# Side-chain swaps in a minibinder against a response regulator receiver domain

The target is a response regulator receiver domain-containing protein from Bacteroidota.

Target sequence: MRPQKVYMIVDDDLDDYDFFCAAMKEIDPKCKIVMAKNGEDALQQLGQDNFELPNYIFLDLNMPRMDGKTCLSHLKKNERLKHIPVVIYTTSSSQKHKTETLKLGADYFLSKPASYRSIVSQLQKLLDSLSLLSK

Starting binder sequence: SPPLPGESPERHDQKRKIREHLYTQARVLASGNPRAIELFEKYRDNMDADDLARLILRELGLL

The predicted pose of the binder on its target:
């Protein structure tokens, strides 16, 4: 029996959270999804001693309080957390945002697709790629 | 769900279309699932359609 995959999504948009959950349940029906409403919330949850660390973090860039770039920087400077793959998952298609976040240590950059079918297909392709790189 | 502050009209419209897709999927699943039919009939007059679709999807483990 393979262990359950845990995905954290850091996003203040409840609709995007629901779309992500629906797509992920199609791709991996037994997965666990944990939501954080912003970067500060994500770091607080990840910092708890009994918190099960996610296998992947999906991180939006445009959030109140702590934006996604600041959160990414904190994640990649933390010895316990820096090894968790981070996917930037955001509405921006800006090459500048992509370049900046990859330089900060993001493992992938995905612009939020415009349709549900594209969400499922793009997440599936991304996860297949990340699985091939994982140990 | 209401639009977020600063959300472009284009993104808001995209999310509306994605929600409609999920609602249609929930409707199709509910036509063949007794638990989903029960929830639909119980709450159809007391819950907005998006919220009901979310409830049905969550109850079926699809959300």
């Amino acid at each position: 029996m393979r262990p359950q995959k845990v995905y954290m999504i850091v996003d203040d948009d409840l609709d995007d959270y629901d779309f992500f959950c629906a797509a992920m349940k199609e791709i991996d029906p037994k997965c666990k999804i944990v939501m954080a409403k912003n970067g500060e919330d994500a770091l607080q949850q990840l910092g708890q001693d009994n918190f099960e660390l996610p296998n992947y973090i999906f991180l939006d860039l445009n959030m109140p309080r702590m934006d996604g770039k600041t959160c990414l920087s904190h994640l990649k400077k933390n010895e316990r957390l820096k090894h968790i793959p981070v996917v930037i998952y955001t509405t921006s298609s800006s090459q500048k945002h992509k370049t900046e976040t990859l330089k900060l240590g993001a493992d992938y950059f995905l612009s939020k697709p415009a349709s549900y079918r594209s969400i499922v297909s793009q997440l599936q392709k991304l996860l297949d790629s990340l699985s091939l790189l994982s140990k | 769900s209401p639009p977020l502050p600063g959300e472009s009209p284009e993104r808001h419209d995209q999310k509306r279309k994605i929600r409609e897709h999920l609602y249609t999927q929930a409707r199709v699943l509910a036509s063949g699932n007794p638990r989903a039919i029960e929830l639909f009939e119980k709450y159809r007059d007391n819950m907005d359609a998006d919220d009901l679709a979310r409830l049905i999807l969550r109850e079926l483990g699809l959300l």

Every structure and outcome here comes from computational prediction, not from an assay.

## 1. L4→R/R44→Q

The starting binder is the first parent. Its loop residue L4 rests against target D13, while R44, in another loop, makes no lasting contact. With both swaps, predicted affinity is essentially unchanged, and the parent stays.

R4 forms salt bridges with target D12 and D13, while binder K15 loses its packing against target D15. The new charges are complementary, but the pair of swaps brings no net benefit.

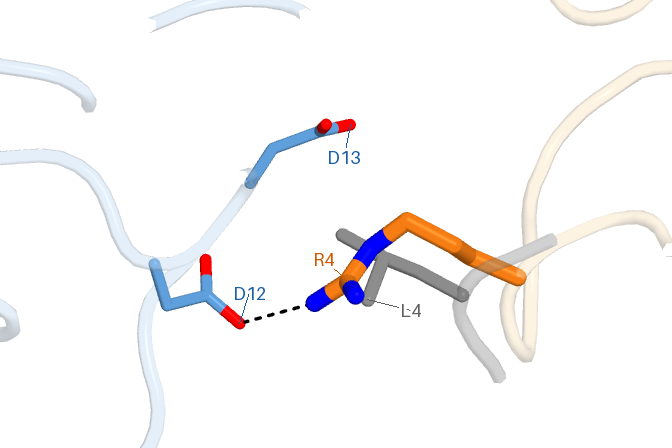
Binder L4→R beside target D12 and D13, with the old side chain in gray, the new one in orange and target residues in blue. Each close-up shows one of several predicted models, with close polar atoms joined by dashes; the discussion ignores those that don't recur across predictions.

## 2. L4→R/H21→F/L29→K

L4→R, beside target D13, is now combined with two swaps in binder helix 1. There, H21 lies against target Y116 and R117, and L29 has no stable partner on the target. The design performs about as well as the parent in silico and is not kept.

R4 again pairs with target D12 and D13, F21 takes over the histidine's contacts, and K29 does not engage. Binder R54 gains packing against target D18, while binder I18 loses target I119. These gains and losses may offset each other.

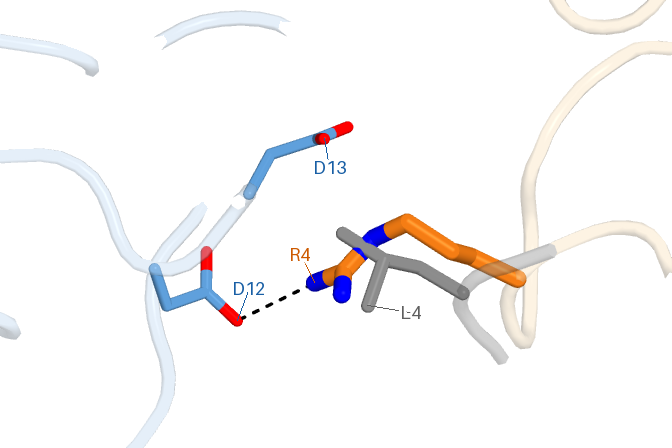
Binder L4→R with target D12 and D13.

## 3. L4→R/H21→F

This design changes only binder L4, which touches target D13, and H21, which touches target Y116 and R117. Predicted binding stays level, so the starting binder remains the parent.

R4 makes the same salt bridges, and F21 contacts only target Y116. Packing is lost between binder K15 and target D15, and between binder I18 and target I119. The similar result without L29→K suggests that the lysine is not masking a gain in design 2.

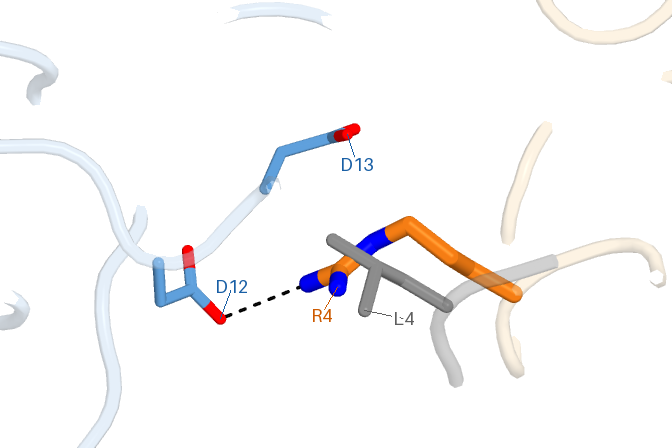
Target D12 and D13 next to the binder swap L4→R.

## 4. S1→N/H21→F/L63→Q

H21→F, facing target Y116 and R117, is joined by swaps at both ends of the binder. S1 only grazes target D15, and L63 sits against target D18 and A22. The design is predicted to bind better and becomes the parent.

N1 hydrogen-bonds to target D15, F21 lies against target Y116, and Q63 has no persistent contact. Target D18 trades its salt bridges with binder R54 and R58 in helix 3 for one with R19 in helix 1. This rearrangement or the more hydrophobic ring could help, but no single swap can be credited.

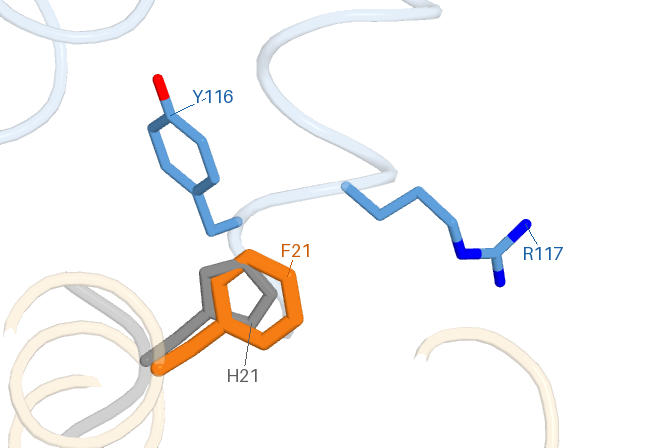
Binder H21→F with target Y116 and R117.

## 5. L4→R

Binder L4, still against target D13, is replaced on its own in the new parent. Predicted affinity increases, and R4 is carried forward.

The arginine keeps the packing and adds salt bridges to target D12 and D13. A polar side chain probably suits this acidic loop better than leucine does. Designs 1 to 3 form the same bridges without a gain, so the benefit appears to depend on the rest of the binder.

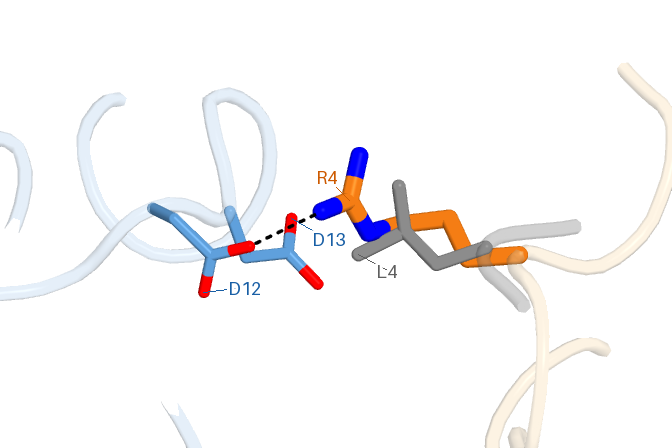
The binder swap L4→R at target loop residues D12 and D13.

## 6. R4→L/F21→H

Two binder positions revert to their starting residues: R4, which bridges to target D12 and D13, and F21, which in this parent touches target Y116 and R117. The design underperforms by a wide margin in silico and is dropped.

L4 retains only packing against target D13, while H21 touches the same residues as F21. Binder D45 loses a salt bridge to target R117, binder R44 no longer sits near that arginine, and binder R54 regains its bridge to target D18. The loss exceeds the gain in design 5, suggesting that phenylalanine at position 21 also contributes.

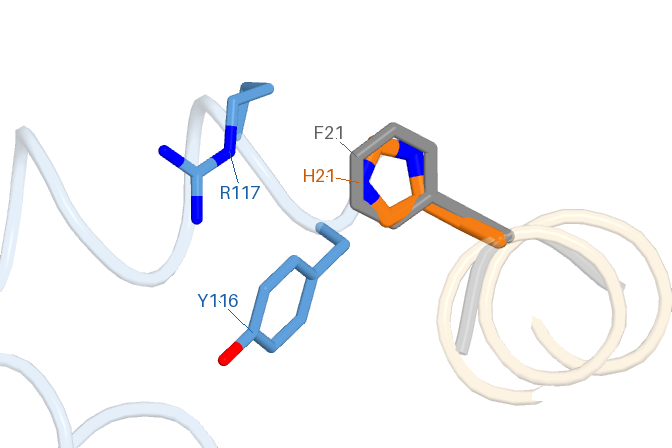
Binder F21→H beside target Y116 and R117.

## 7. I18→E

I18, in binder helix 1, nestles among target F19, A114, S115, Y116 and I119. With glutamate in its place, the design is predicted to bind far worse, and the parent is retained.

No reliable binding arrangement emerges, so new contacts cannot be assigned. A likely cause is the cost of burying a carboxylate in a largely hydrophobic patch on an already acidic surface.

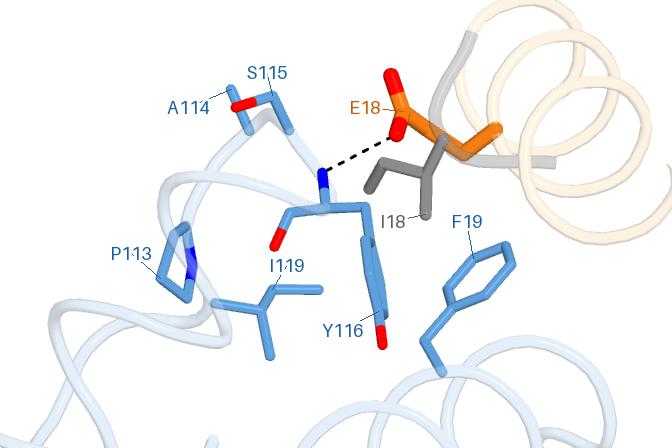
Binder I18→E among target F19, P113, A114, S115, Y116 and I119.

## 8. F21→V

Valine replaces binder F21, whose ring lies against target Y116 and R117. Predicted affinity decreases, so phenylalanine stays.

V21 still reaches target Y116 but not R117. Binder R44 also loses its like-charge approach to target R117, which does not rescue the design. The short, branched valine probably covers less of this surface than an aromatic ring, and it is generally less favorable in a helix.

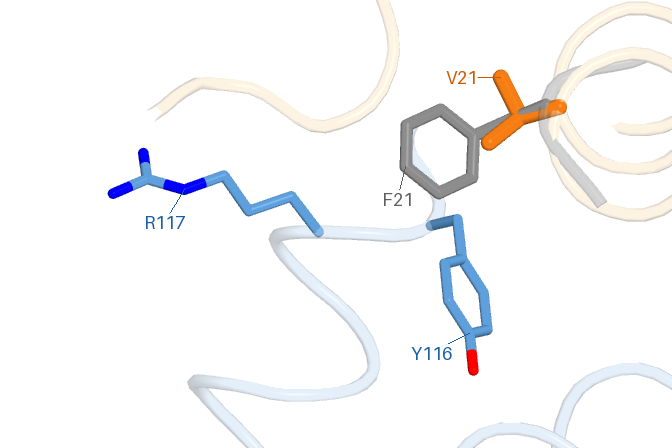
Target Y116 and R117 with the binder swap F21→V.

## 9. R11→E/I18→V

In binder helix 1, R11 forms a salt bridge with target D16, touches T91 and K112, and hydrogen-bonds to the P113 backbone. Binder I18 occupies the patch around target F19 and Y116. Swapping both sharply lowers predicted affinity, and neither swap is kept.

The binder cannot be placed with confidence. Glutamate may repel target D16, and valine may underfill the patch, but this design does not separate the two effects.

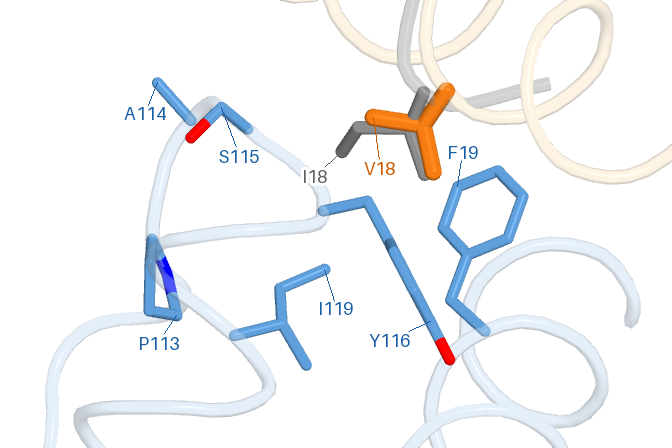
Binder I18→V with target F19, Y116 and neighboring residues.

## 10. R4→S

Binder R4, which lies against target D13 and pairs with both D12 and D13, is shortened to serine. The design is predicted to bind about as well as the parent, which keeps R4.

S4 hydrogen-bonds to target D13, and binder N1 gains packing against target D15. The salt bridges therefore seem dispensable. Together with design 5, this suggests that a polar contact matters more at position 4 than positive charge itself.

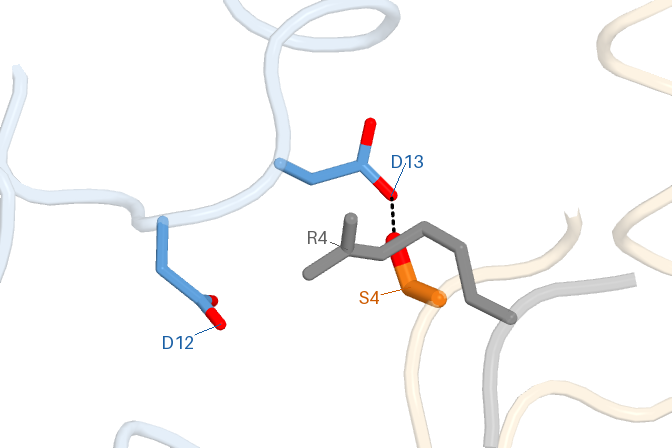
Binder R4→S next to target D12 and D13.

## 11. I18→F/D45→L

Binder I18 sits in the patch between target F19 and Y116, and binder loop residue D45 forms a salt bridge with target R117. In silico, the double swap greatly underperforms the parent and is discarded.

The modelled complex is too uncertain to define contacts. Phenylalanine may be too bulky for the space that isoleucine fills, and leucine cannot form the salt bridge. Either or both could explain the loss.

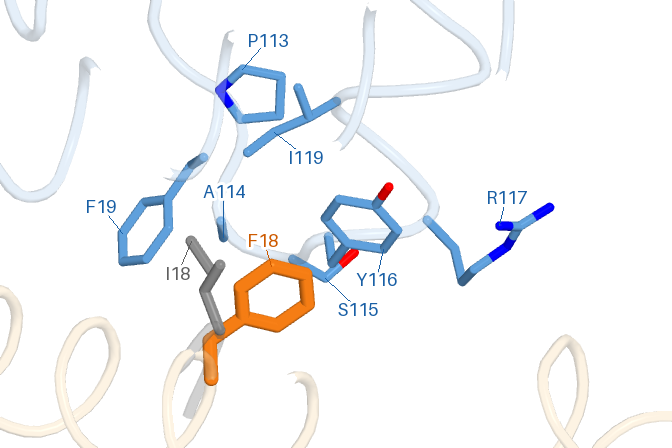
Binder I18→F, overlaid on the parent's pose, with target residues including F19, Y116, R117 and I119.

## 12. R11→M/I18→V

Methionine replaces binder R11, the partner of target D16, T91, K112 and P113, while valine replaces I18 at the hydrophobic patch. Predicted affinity falls steeply, and the parent stands.

M11 touches only target T91. V18 keeps target F19, S115 and Y116 but loses A114 and I119. Binder K15 shifts from target D15 to D16, and at target R117 binder F21 loses packing while D45 gains it. Since position 11 is neutral here, a large loss does not require the charge reversal of design 9. Both designs share I18→V, however, so the missing arginine cannot be blamed alone.

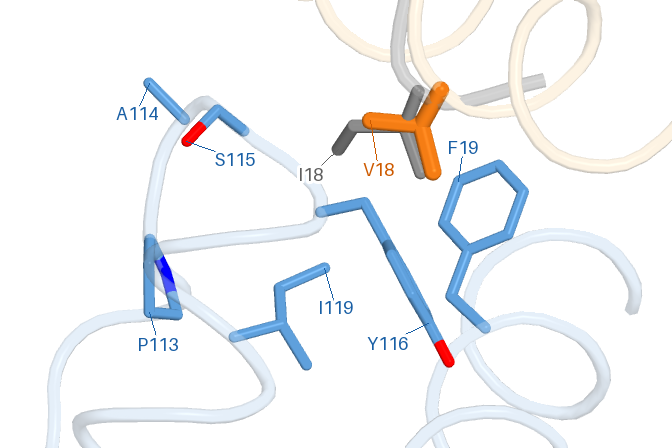
Target F19, P113, A114, S115, Y116 and I119 around binder I18→V.

## 13. E7→N/K15→I

Binder loop residue E7 lies near the like charge of target D13. K15, in binder helix 1, bridges to target D13 and D15 and rests against D15 and F19. With both replaced, the design is predicted to bind much worse and is not carried forward.

The prediction gives no dependable placement. Neutralizing E7 would be expected to ease repulsion, so loss of the lysine is the likelier cause, although the swaps are not separated here.

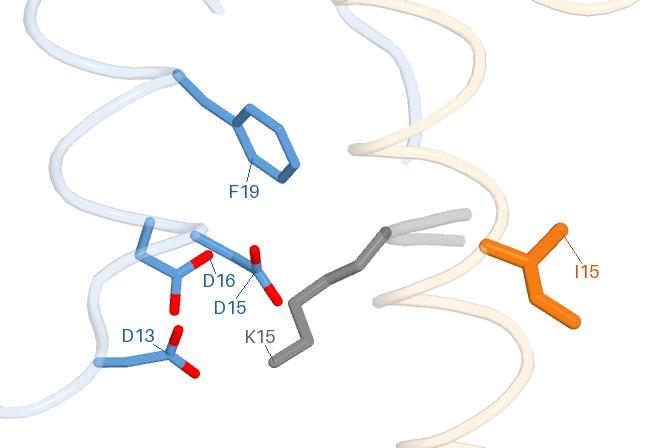
Binder K15→I, superimposed on the parent's pose, with target D13, D15, D16 and F19.

## 14. R4→H/R11→F

Two binder arginines give way to rings: R4, paired with target D12 and D13, and R11, which links target D16 and the P113 backbone. A large decrease in predicted affinity follows, and both arginines stay.

The contacts of this design remain unresolved. Because position 4 tolerates serine, R11→F is the more plausible cause, as phenylalanine supplies neither the charge nor the side-chain hydrogen bond. An effect of H4 is not excluded.

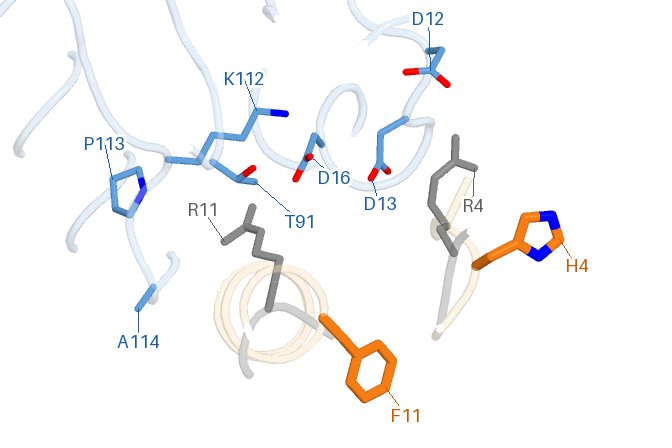
Binder R4→H/R11→F, laid onto the parent's pose, with target residues including D12, D13, D16 and P113.

## 15. K15→W

Tryptophan replaces binder K15, which pairs with target D13 and D15 and lies against F19. This single swap leaves the design far behind the parent in silico, and it is dropped.

No trustworthy bound geometry is found. Lysine probably fits because it offers a charge to the aspartates and a slender chain to target F19, whereas tryptophan is neutral and bulky. The result supports the reading of design 13.

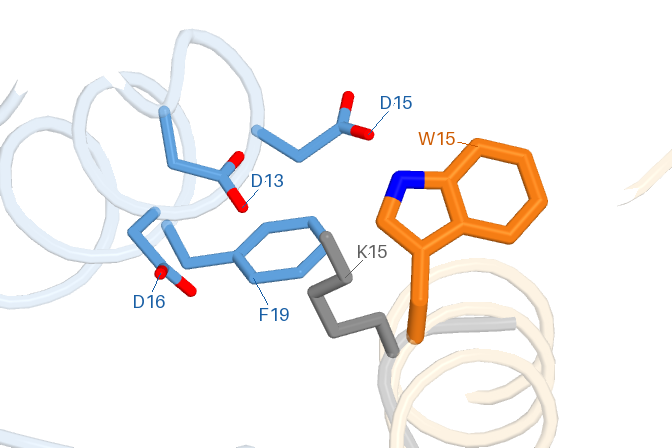
Binder K15→W among target D13, D15, D16 and F19.

## 16. N1→S/E20→V

In the current parent, neither the binder's terminal N1 nor E20 in helix 1 holds a consistent contact with the target. The design with both swaps outperforms the parent in silico and replaces it.

S1 hydrogen-bonds to target D15, V20 makes no lasting contact, and binder I18 loses its touch with target I119. The hydrogen bond may help, as may removing a negative charge from a binder that faces an acidic site. The contacts do not settle which swap matters.

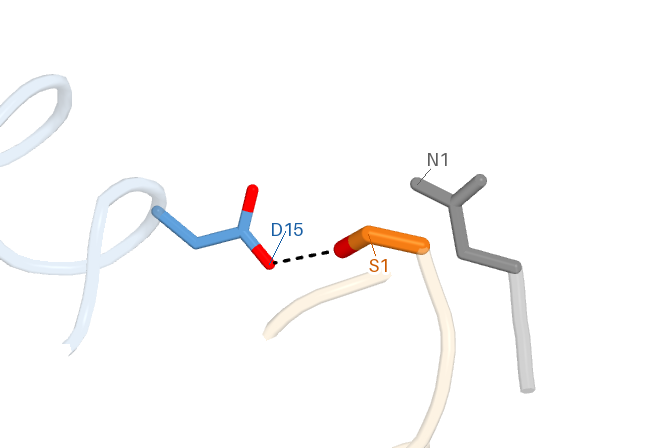
Binder N1→S beside target D15.

## Final design and what the predictions favor

Design 16 is the best overall and is predicted to bind far better than the starting binder, with a confidently modelled interface. Its net swaps are L4→R/E20→V/H21→F/L63→Q.

Final binder sequence: SPPRPGESPERHDQKRKIRVFLYTQARVLASGNPRAIELFEKYRDNMDADDLARLILRELGLQ

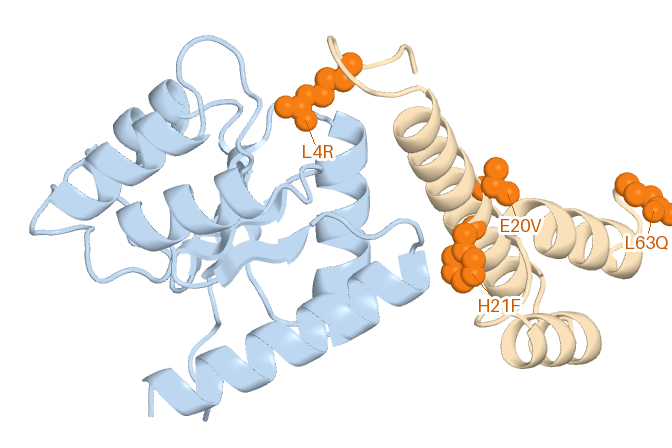
The final complex, with the target in pale blue, the binder in pale orange and side chains that differ from the start as orange spheres.

The predictions favor a binder helix that presents positive charges to the target's aspartates and hydrophobic side chains to the neighboring patch. On the charged side, binder K15 pairs with target D13 and D15, and binder R11 with target D16 and the P113 backbone. A single swap supports keeping K15, while the evidence for R11 comes only from paired swaps. Binder R19 bridges to target D15 and D18 but is untested. Position 4 favors a polar residue: the final arginine reaches target D11, D12, D60 and the N62 backbone, although serine does about as well in design 10.

On the hydrophobic side, the predictions favor isoleucine at binder position 18, between target F19 and Y116, and phenylalanine at position 21, against target Y116 and R117. Binder L22, also untested, extends this surface to target A22, and binder D45 offers a complementary charge to target R117 at the edge.

The clearest changes to avoid are an acidic residue at binder position 18, a bulky neutral residue at 15 and a small branched one at 21. Every design that removes R11 or resizes I18 is also predicted to bind far worse, though each carries a second swap.